# Side-chain substitutions in a nanobody against a Spiroplasma surface protein

The target was a BspA family leucine-rich repeat surface protein from Spiroplasma, possibly a single domain of it: MPKTIKEVPDKLPSEITSLNFMFLGASQFNQDLSTWDVSRVEDMVGTFANTLAFNQDISKWDSSKVVDMGYMFYKASLFNKDLSKWNVNEVLWHGWFAKNSEFENDPNKWPKFKN

The starting binder was a 115-residue nanobody: QVQLVESGGGLVQAGGSLRLSCAASGFISISANLYWYRQAPGKEREWVAAIIPILDVIEYADSVKGRFTISRDNAKNTVYLQMNSLKPEDTAVYYCYVSSYNSYWGQGTQVTVSA

Numbering runs sequentially along each chain, without an antibody scheme. All structures and binding outcomes here were predicted by computer, not measured.

The site lay in the target's loops. The binder's CDR3 hydrogen-bonded to a polar stretch comprising target Thr17, Ser18, Asn20, Glu42 and Asp43, while CDR2 rested on the target's aromatic Phe21, Tyr71 and Trp93. Tyr35 in CDR1 bonded to target Asp68, and the framework reached target Leu92, Trp93 and Lys114. Each step was compared with the parent sequence, the best design up to that point.

## Step 1: Ser99 to Gln, Asn102 to Ile

The variant with glutamine in place of Ser99 and isoleucine in place of Asn102 was predicted to lose much of its affinity. In the parent's CDR3, Ser99 had hydrogen-bonded to target Asn20 and Asp43, and Asn102 to target Thr17. No reliable pose emerged. Glutamine may have been too long, and isoleucine's side chain cannot hydrogen-bond, but their effects were not separated.

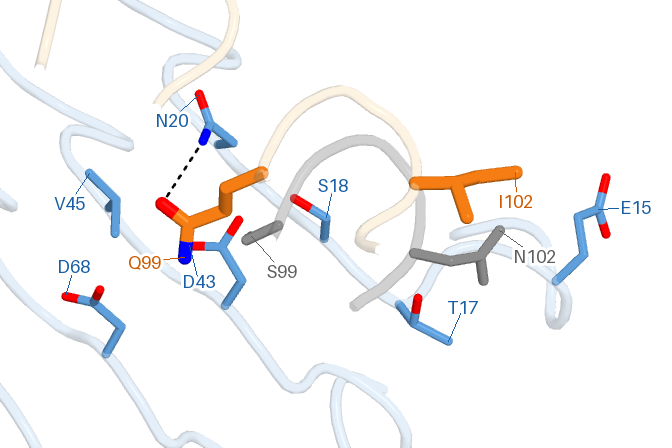
Gln99 and Ile102 near target Thr17, Asn20 and Asp43, with old side chains gray, new ones orange and target residues blue. These views use one predicted model apiece and draw its polar contacts as dashes; the discussion ignores those that don't recur across predictions.

## Step 2: Ile54 to Phe

With phenylalanine in place of Ile54, predicted binding went down. This CDR2 residue had touched target Phe21, and the ring added target Leu24. Meanwhile, binder Tyr101 met target Ile16 but lost its backbone hydrogen bond to Thr17, suggesting that the extra packing came at a cost elsewhere.

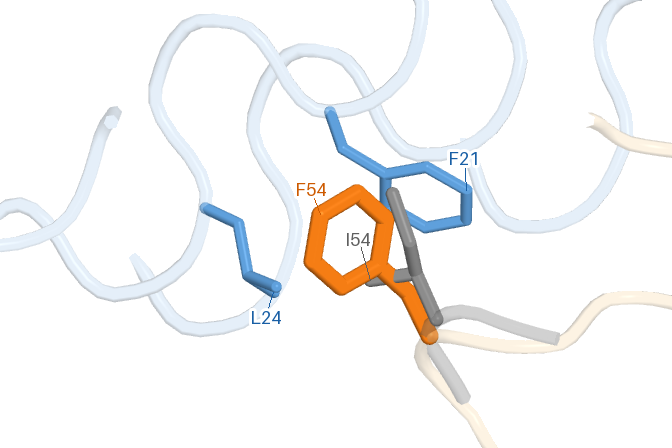
Phe54 beside target Phe21 and Leu24.

## Step 3: Ile54 to Val, Tyr97 to Asn, Ser99 to Tyr

Valine in place of Ile54, asparagine in place of Tyr97 and tyrosine in place of Ser99 appeared to impair modelled binding severely. Tyr97 in CDR3 had bonded to target Asp43 and lain against Val67. The variant could not be placed with confidence. Shortening residue 97 while enlarging residue 99 plausibly disrupted both links to target Asp43.

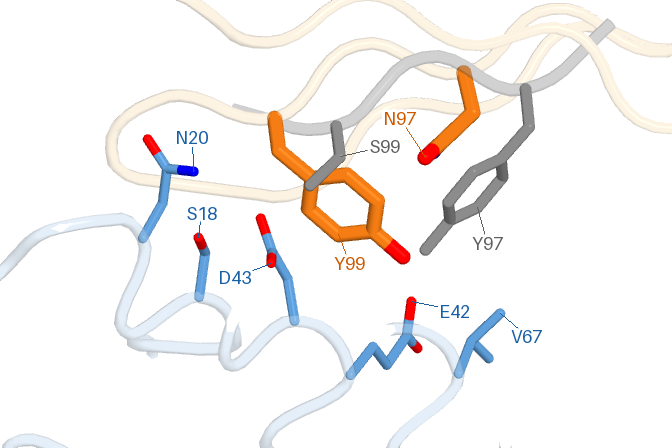
Tyr99 and Asn97 near target Asn20, Asp43 and Val67.

## Step 4: Glu59 to Tyr, Tyr97 to Asn

The variant with tyrosine in place of Glu59 and asparagine in place of Tyr97 was predicted to bind far more weakly. Glu59 in CDR2 had hydrogen-bonded to target Tyr71, for which a carboxylate is a good acceptor. With no dependable pose, the loss could not be assigned to either substitution.

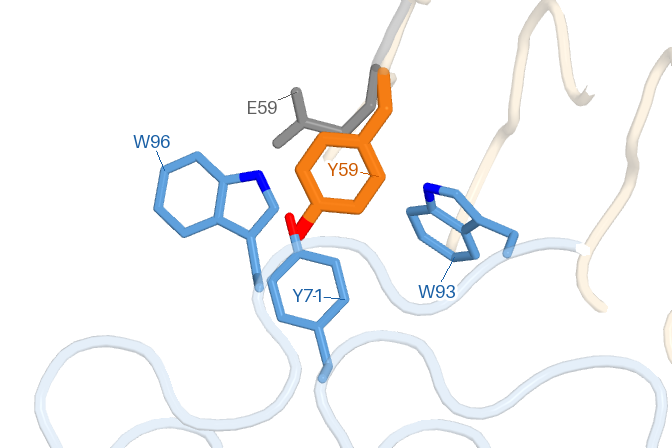
Tyr59, laid onto the parent's pose, near target Tyr71, Trp93 and Trp96.

## Step 5: Tyr35 to Phe, Ser99 to Lys

With phenylalanine in place of Tyr35 and lysine in place of Ser99, computed binding fell sharply, leaving no trustworthy pose. Phenylalanine lacks the hydroxyl that could bond to target Asp68. Lysine might have paired with target Asp43, but all three larger replacements of Ser99 had now accompanied large losses. This suggested limited room, although none was tested alone.

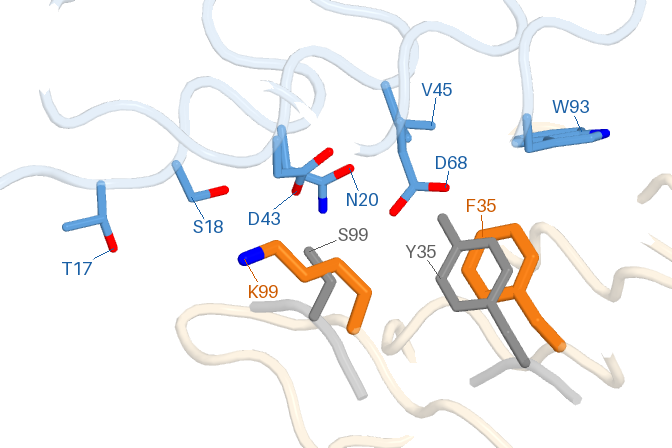
Lys99 and Phe35 near target Asn20, Asp43, Asp68 and Trp93.

## Step 6: Ile54 to Arg, Tyr101 to Leu

Arginine in place of Ile54 and leucine in place of Tyr101 appeared to weaken modelled binding. Arg54 reached target Phe21 and Leu24. Leu101 only grazed target residues 16 to 18, without the former backbone bond to Thr17, and binder Tyr97 lost its bond to target Asp43. As in step 2, a larger residue 54 coincided with a looser CDR3.

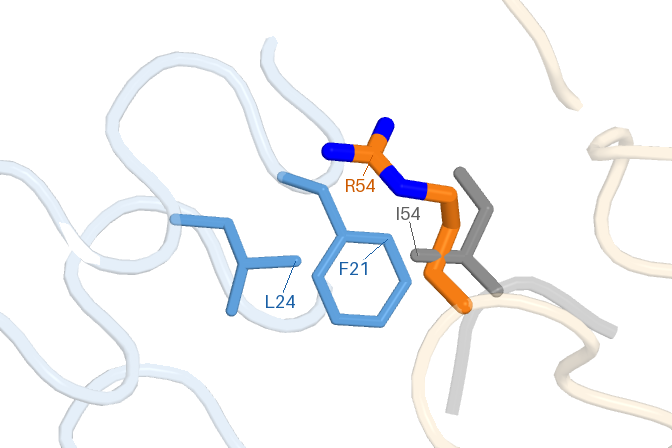
Arg54 beside target Phe21 and Leu24.

## Step 7: Ile52 to Phe, Ser100 to Arg, Ser103 to Thr

The variant with phenylalanine in place of Ile52, arginine in place of Ser100 and threonine in place of Ser103 was predicted to gain affinity, and became the parent sequence. In CDR2, Phe52 retained isoleucine's contacts with target Phe21 and Trp93 and added Val45 and Tyr71, apparently filling a hydrophobic patch more completely.

In CDR3, Arg100 bonded to target Asn20, replacing serine's backbone bond to Ser18. Thr103 kept the bond to target Glu42, added bonds to Thr17 and packed against both. Target Asp43 exchanged binder Tyr97 for Asn33 and Tyr35 as partners. The credit belonged to the three substitutions together.

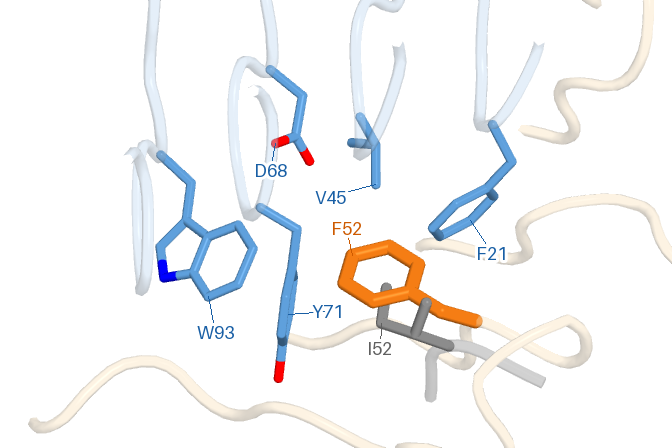
Phe52 among target Phe21, Val45, Tyr71 and Trp93.

## Step 8: Asn33 to Phe, Leu55 to Val

With phenylalanine in place of Asn33 and valine in place of Leu55, predicted binding dropped steeply. In CDR1, Phe33 lay against target Asn20 and Phe21 but lost asparagine's bond to Asp43. In CDR2, Val55 kept target Phe21 and traded Tyr71 for Leu24. A bulky ring beside polar groups, the shorter reach of valine, or both could have been responsible.

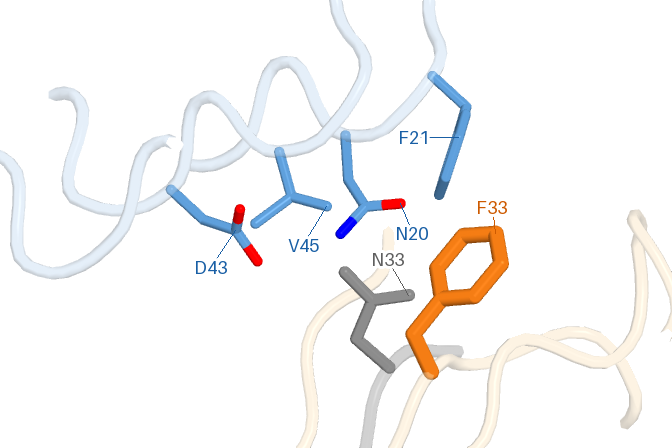
Phe33 near target Asn20, Phe21 and Asp43.

## Step 9: Asn33 to Asp, Leu55 to Phe, Tyr97 to Phe

Aspartate in place of Asn33, phenylalanine in place of Leu55 and phenylalanine in place of Tyr97 appeared to impair modelled binding greatly. No convincing pose was found. Asp33 would have brought a negative charge near target Asp43, Phe55 might have crowded target Phe21 and Tyr71, and Phe97 lacked the hydroxyl to maintain the parent's bond to target Glu42.

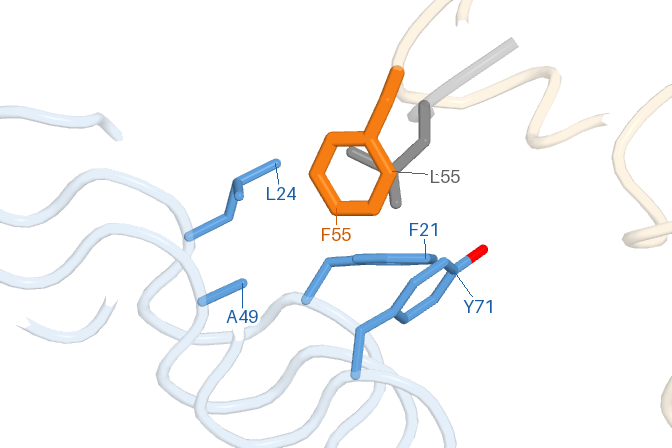
Phe55 near target Phe21, Leu24 and Tyr71.

## Step 10: Phe52 to Ile, Val57 to Thr, Arg100 to Ser

The variant with isoleucine in place of Phe52, threonine in place of Val57 and serine in place of Arg100 was predicted to lose substantial affinity. Ile52 gave up target Val45 and Tyr71, and Ser100 returned from target Asn20 to Ser18. Thr57 in CDR2, like valine, scarcely reached target Tyr71. Since Thr103 remained, the result suggested that Phe52, Arg100 or both mattered, though a penalty from Thr57 was possible.

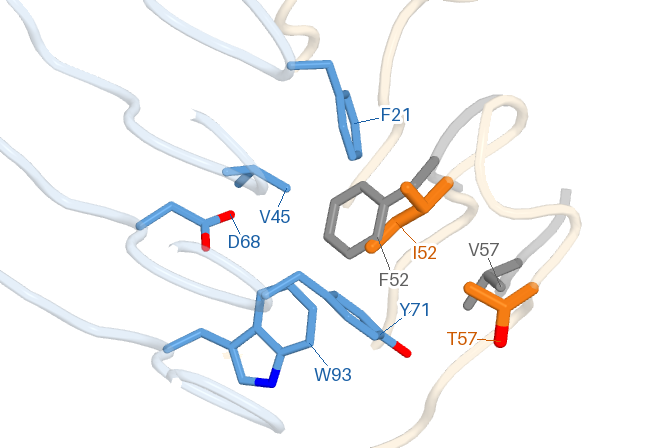
Ile52 and Thr57 near target Phe21, Val45, Tyr71 and Trp93.

## Step 11: Tyr101 to Glu, Asn102 to Phe

With glutamate in place of Tyr101 and phenylalanine in place of Asn102, computed binding stayed about level, and the parent was retained. Glu101 touched target Ile16 and preserved the backbone bonds to Thr17 and Ser18, which need no particular side chain. Phe102 exchanged a bond to the backbone of target Glu15 for packing against Glu15 and Ile16.

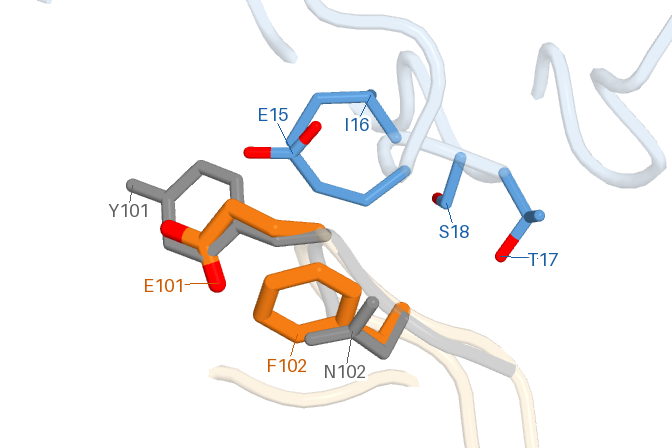
Glu101 and Phe102 along target Glu15, Ile16, Thr17 and Ser18.

## Step 12: Thr103 to Met

Methionine in place of Thr103 appeared to damage modelled binding severely, and no reliable pose remained. Threonine had fitted against target Thr17 and Glu42, bonding to both. Methionine is longer and has no hydroxyl, so this single substitution pointed to a need for a compact hydrogen-bonding residue.

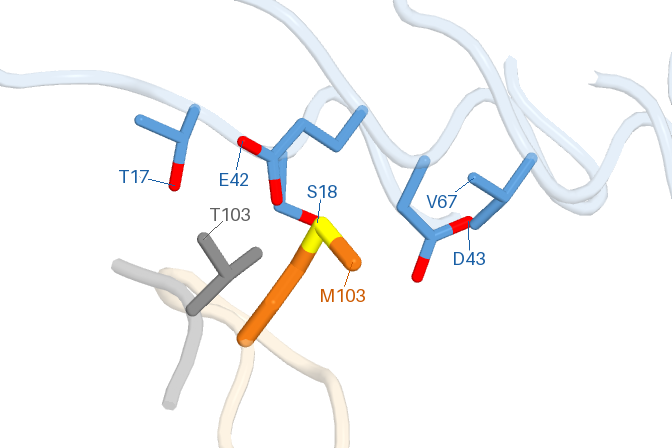
Met103 near target Thr17, Ser18 and Glu42.

## Step 13: Tyr101 to Leu, Thr103 to Asn

The variant with leucine in place of Tyr101 and asparagine in place of Thr103 was predicted to bind far less well and had no dependable pose. Asparagine is polar, but its amide may not have reproduced threonine's fit against target Thr17 and Glu42. Leu101 could also have contributed.

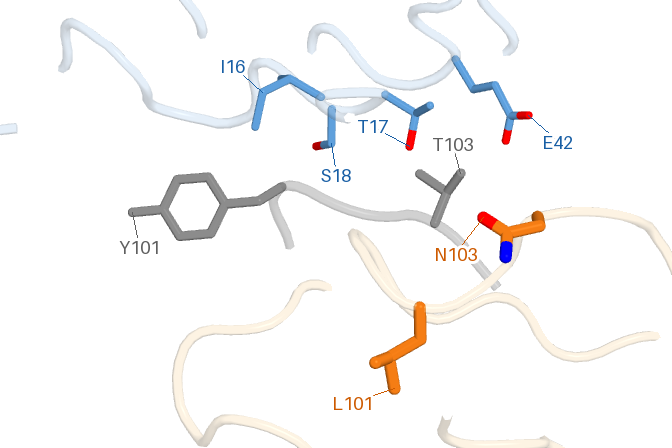
Asn103 and Leu101, laid onto the parent's pose, near target Ile16, Thr17, Ser18 and Glu42.

## Step 14: Ile54 to Glu, Asn102 to Phe

With glutamate in place of Ile54 and phenylalanine in place of Asn102, predicted binding went up, and both were carried forward. Glu54 still touched target Phe21, while Phe102 again covered target Glu15 and Ile16. Binder Val57 now packed against target Tyr71 and Tyr101 against target Met22, although Asn33 lost its bond to target Asp43. Phe102 had brought no net gain alongside Glu101, so its share remained uncertain.

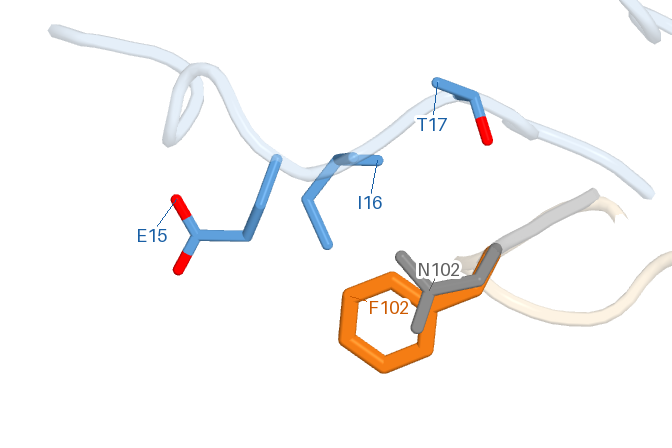
Phe102 beside target Glu15, Ile16 and Thr17.

## Step 15: Glu54 to Leu, Tyr101 to Leu

Leucine in place of both Glu54 and Tyr101 appeared to have little effect on modelled binding, and the parent stood. Leu54 maintained contact with target Phe21. Leu101 exchanged target Met22 for Ile16 and kept its backbone bonds. Neither the charge at 54 nor the ring at 101 seemed essential.

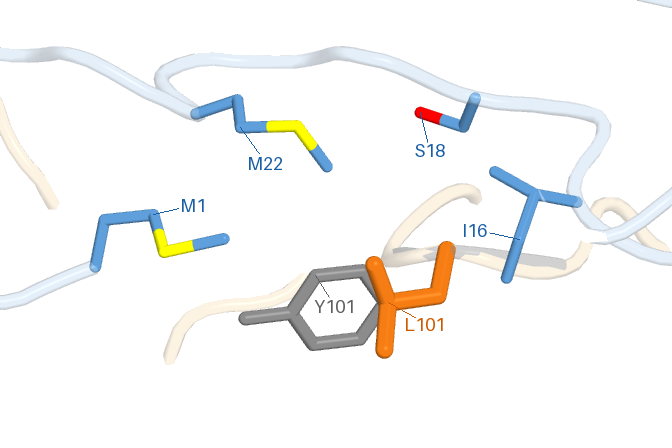
Leu101 near target Ile16, Ser18 and Met22.

## Step 16: Asn33 to Ser, Leu34 to Ala, Tyr101 to Leu

The variant with serine in place of Asn33, alanine in place of Leu34 and leucine in place of Tyr101 was predicted to keep roughly the parent's affinity, and was not adopted. Ser33 hydrogen-bonded to target Asn20, where asparagine had only packed. Residue 34 in CDR1 made no steady target contact in either form, and Leu101 behaved as in step 15.

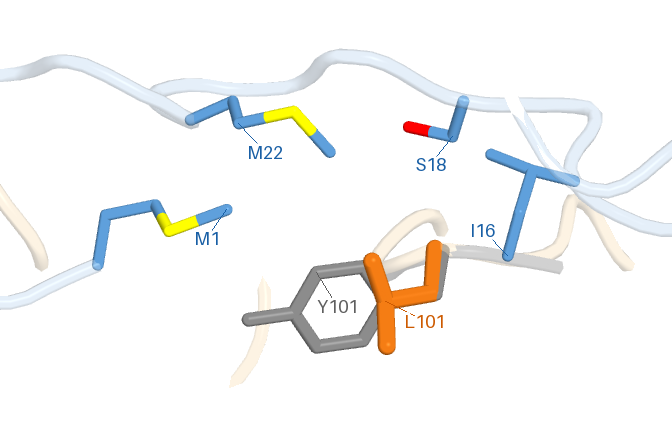
Leu101 with target Met1, Ile16, Ser18 and Met22.

## Step 17: Asn33 to Ser

With serine alone in place of Asn33, predicted binding rose, and the substitution was kept. Ser33 and binder Tyr35 both gained bonds to target Asn20, while Ser99 lost its bonds to that residue and Tyr97 lost its bond to target Glu42. The small hydroxyl-bearing side chain probably suited this polar spot better. In step 16, Ala34, Leu101 or both had apparently offset the benefit.

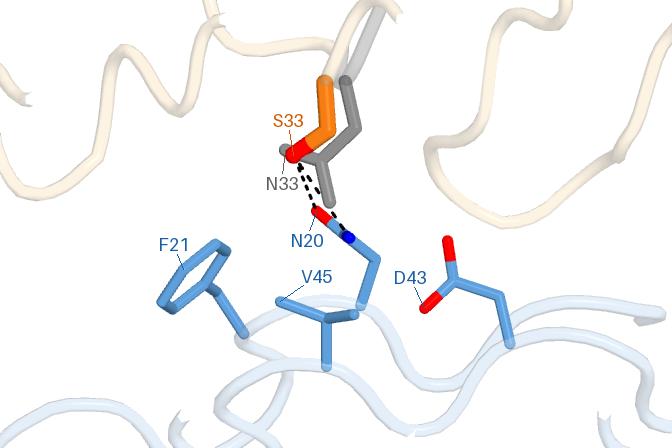
Ser33 near target Asn20, Phe21 and Asp43.

## The resulting design

The best design came from step 17 and carried Ser33, Phe52, Glu54, Arg100, Phe102 and Thr103. It had a confidently modelled interface and was predicted to bind far better than the starting nanobody.

Its sequence was: QVQLVESGGGLVQAGGSLRLSCAASGFISISASLYWYRQAPGKEREWVAAIFPELDVIEYADSVKGRFTISRDNAKNTVYLQMNSLKPEDTAVYYCYVSRYFTYWGQGTQVTVSA

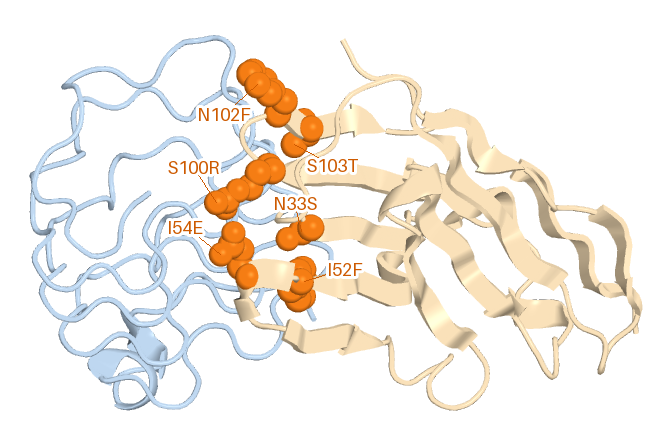
The final complex, with the target pale blue, the binder pale orange and side chains that differ from the start as orange spheres.

## What this target wants from a binder

Against the polar stretch, the predictions favored small hydroxyl-bearing binder residues: Ser33 at target Asn20, Ser99 at target Ser18 and Asp43, and Thr103 at target Thr17 and Glu42. Binder Tyr35 and Arg100 added hydrogen bonds around target Asn20. The evidence was most direct at positions 33 and 103, where single substitutions were tested.

Against target Phe21, Val45, Tyr71 and Trp93, they favored an aromatic ring at binder position 52, supported by Leu55 and a hydrogen bond from Glu59. Binder Phe102 covered target Glu15 and Ile16, while the unaltered framework held target Asp68, Leu92 and Lys114. Position 101 was more tolerant, provided its backbone bonds survived, and position 54 accepted glutamate or leucine.

The predictions argued against methionine at binder position 103 and phenylalanine at 54. From combined substitutions only, they also cautioned against enlarging Ser99, placing a ring or negative charge at 33, putting arginine at 54 or asparagine at 103, and replacing Tyr35, Leu55, Glu59 or Tyr97.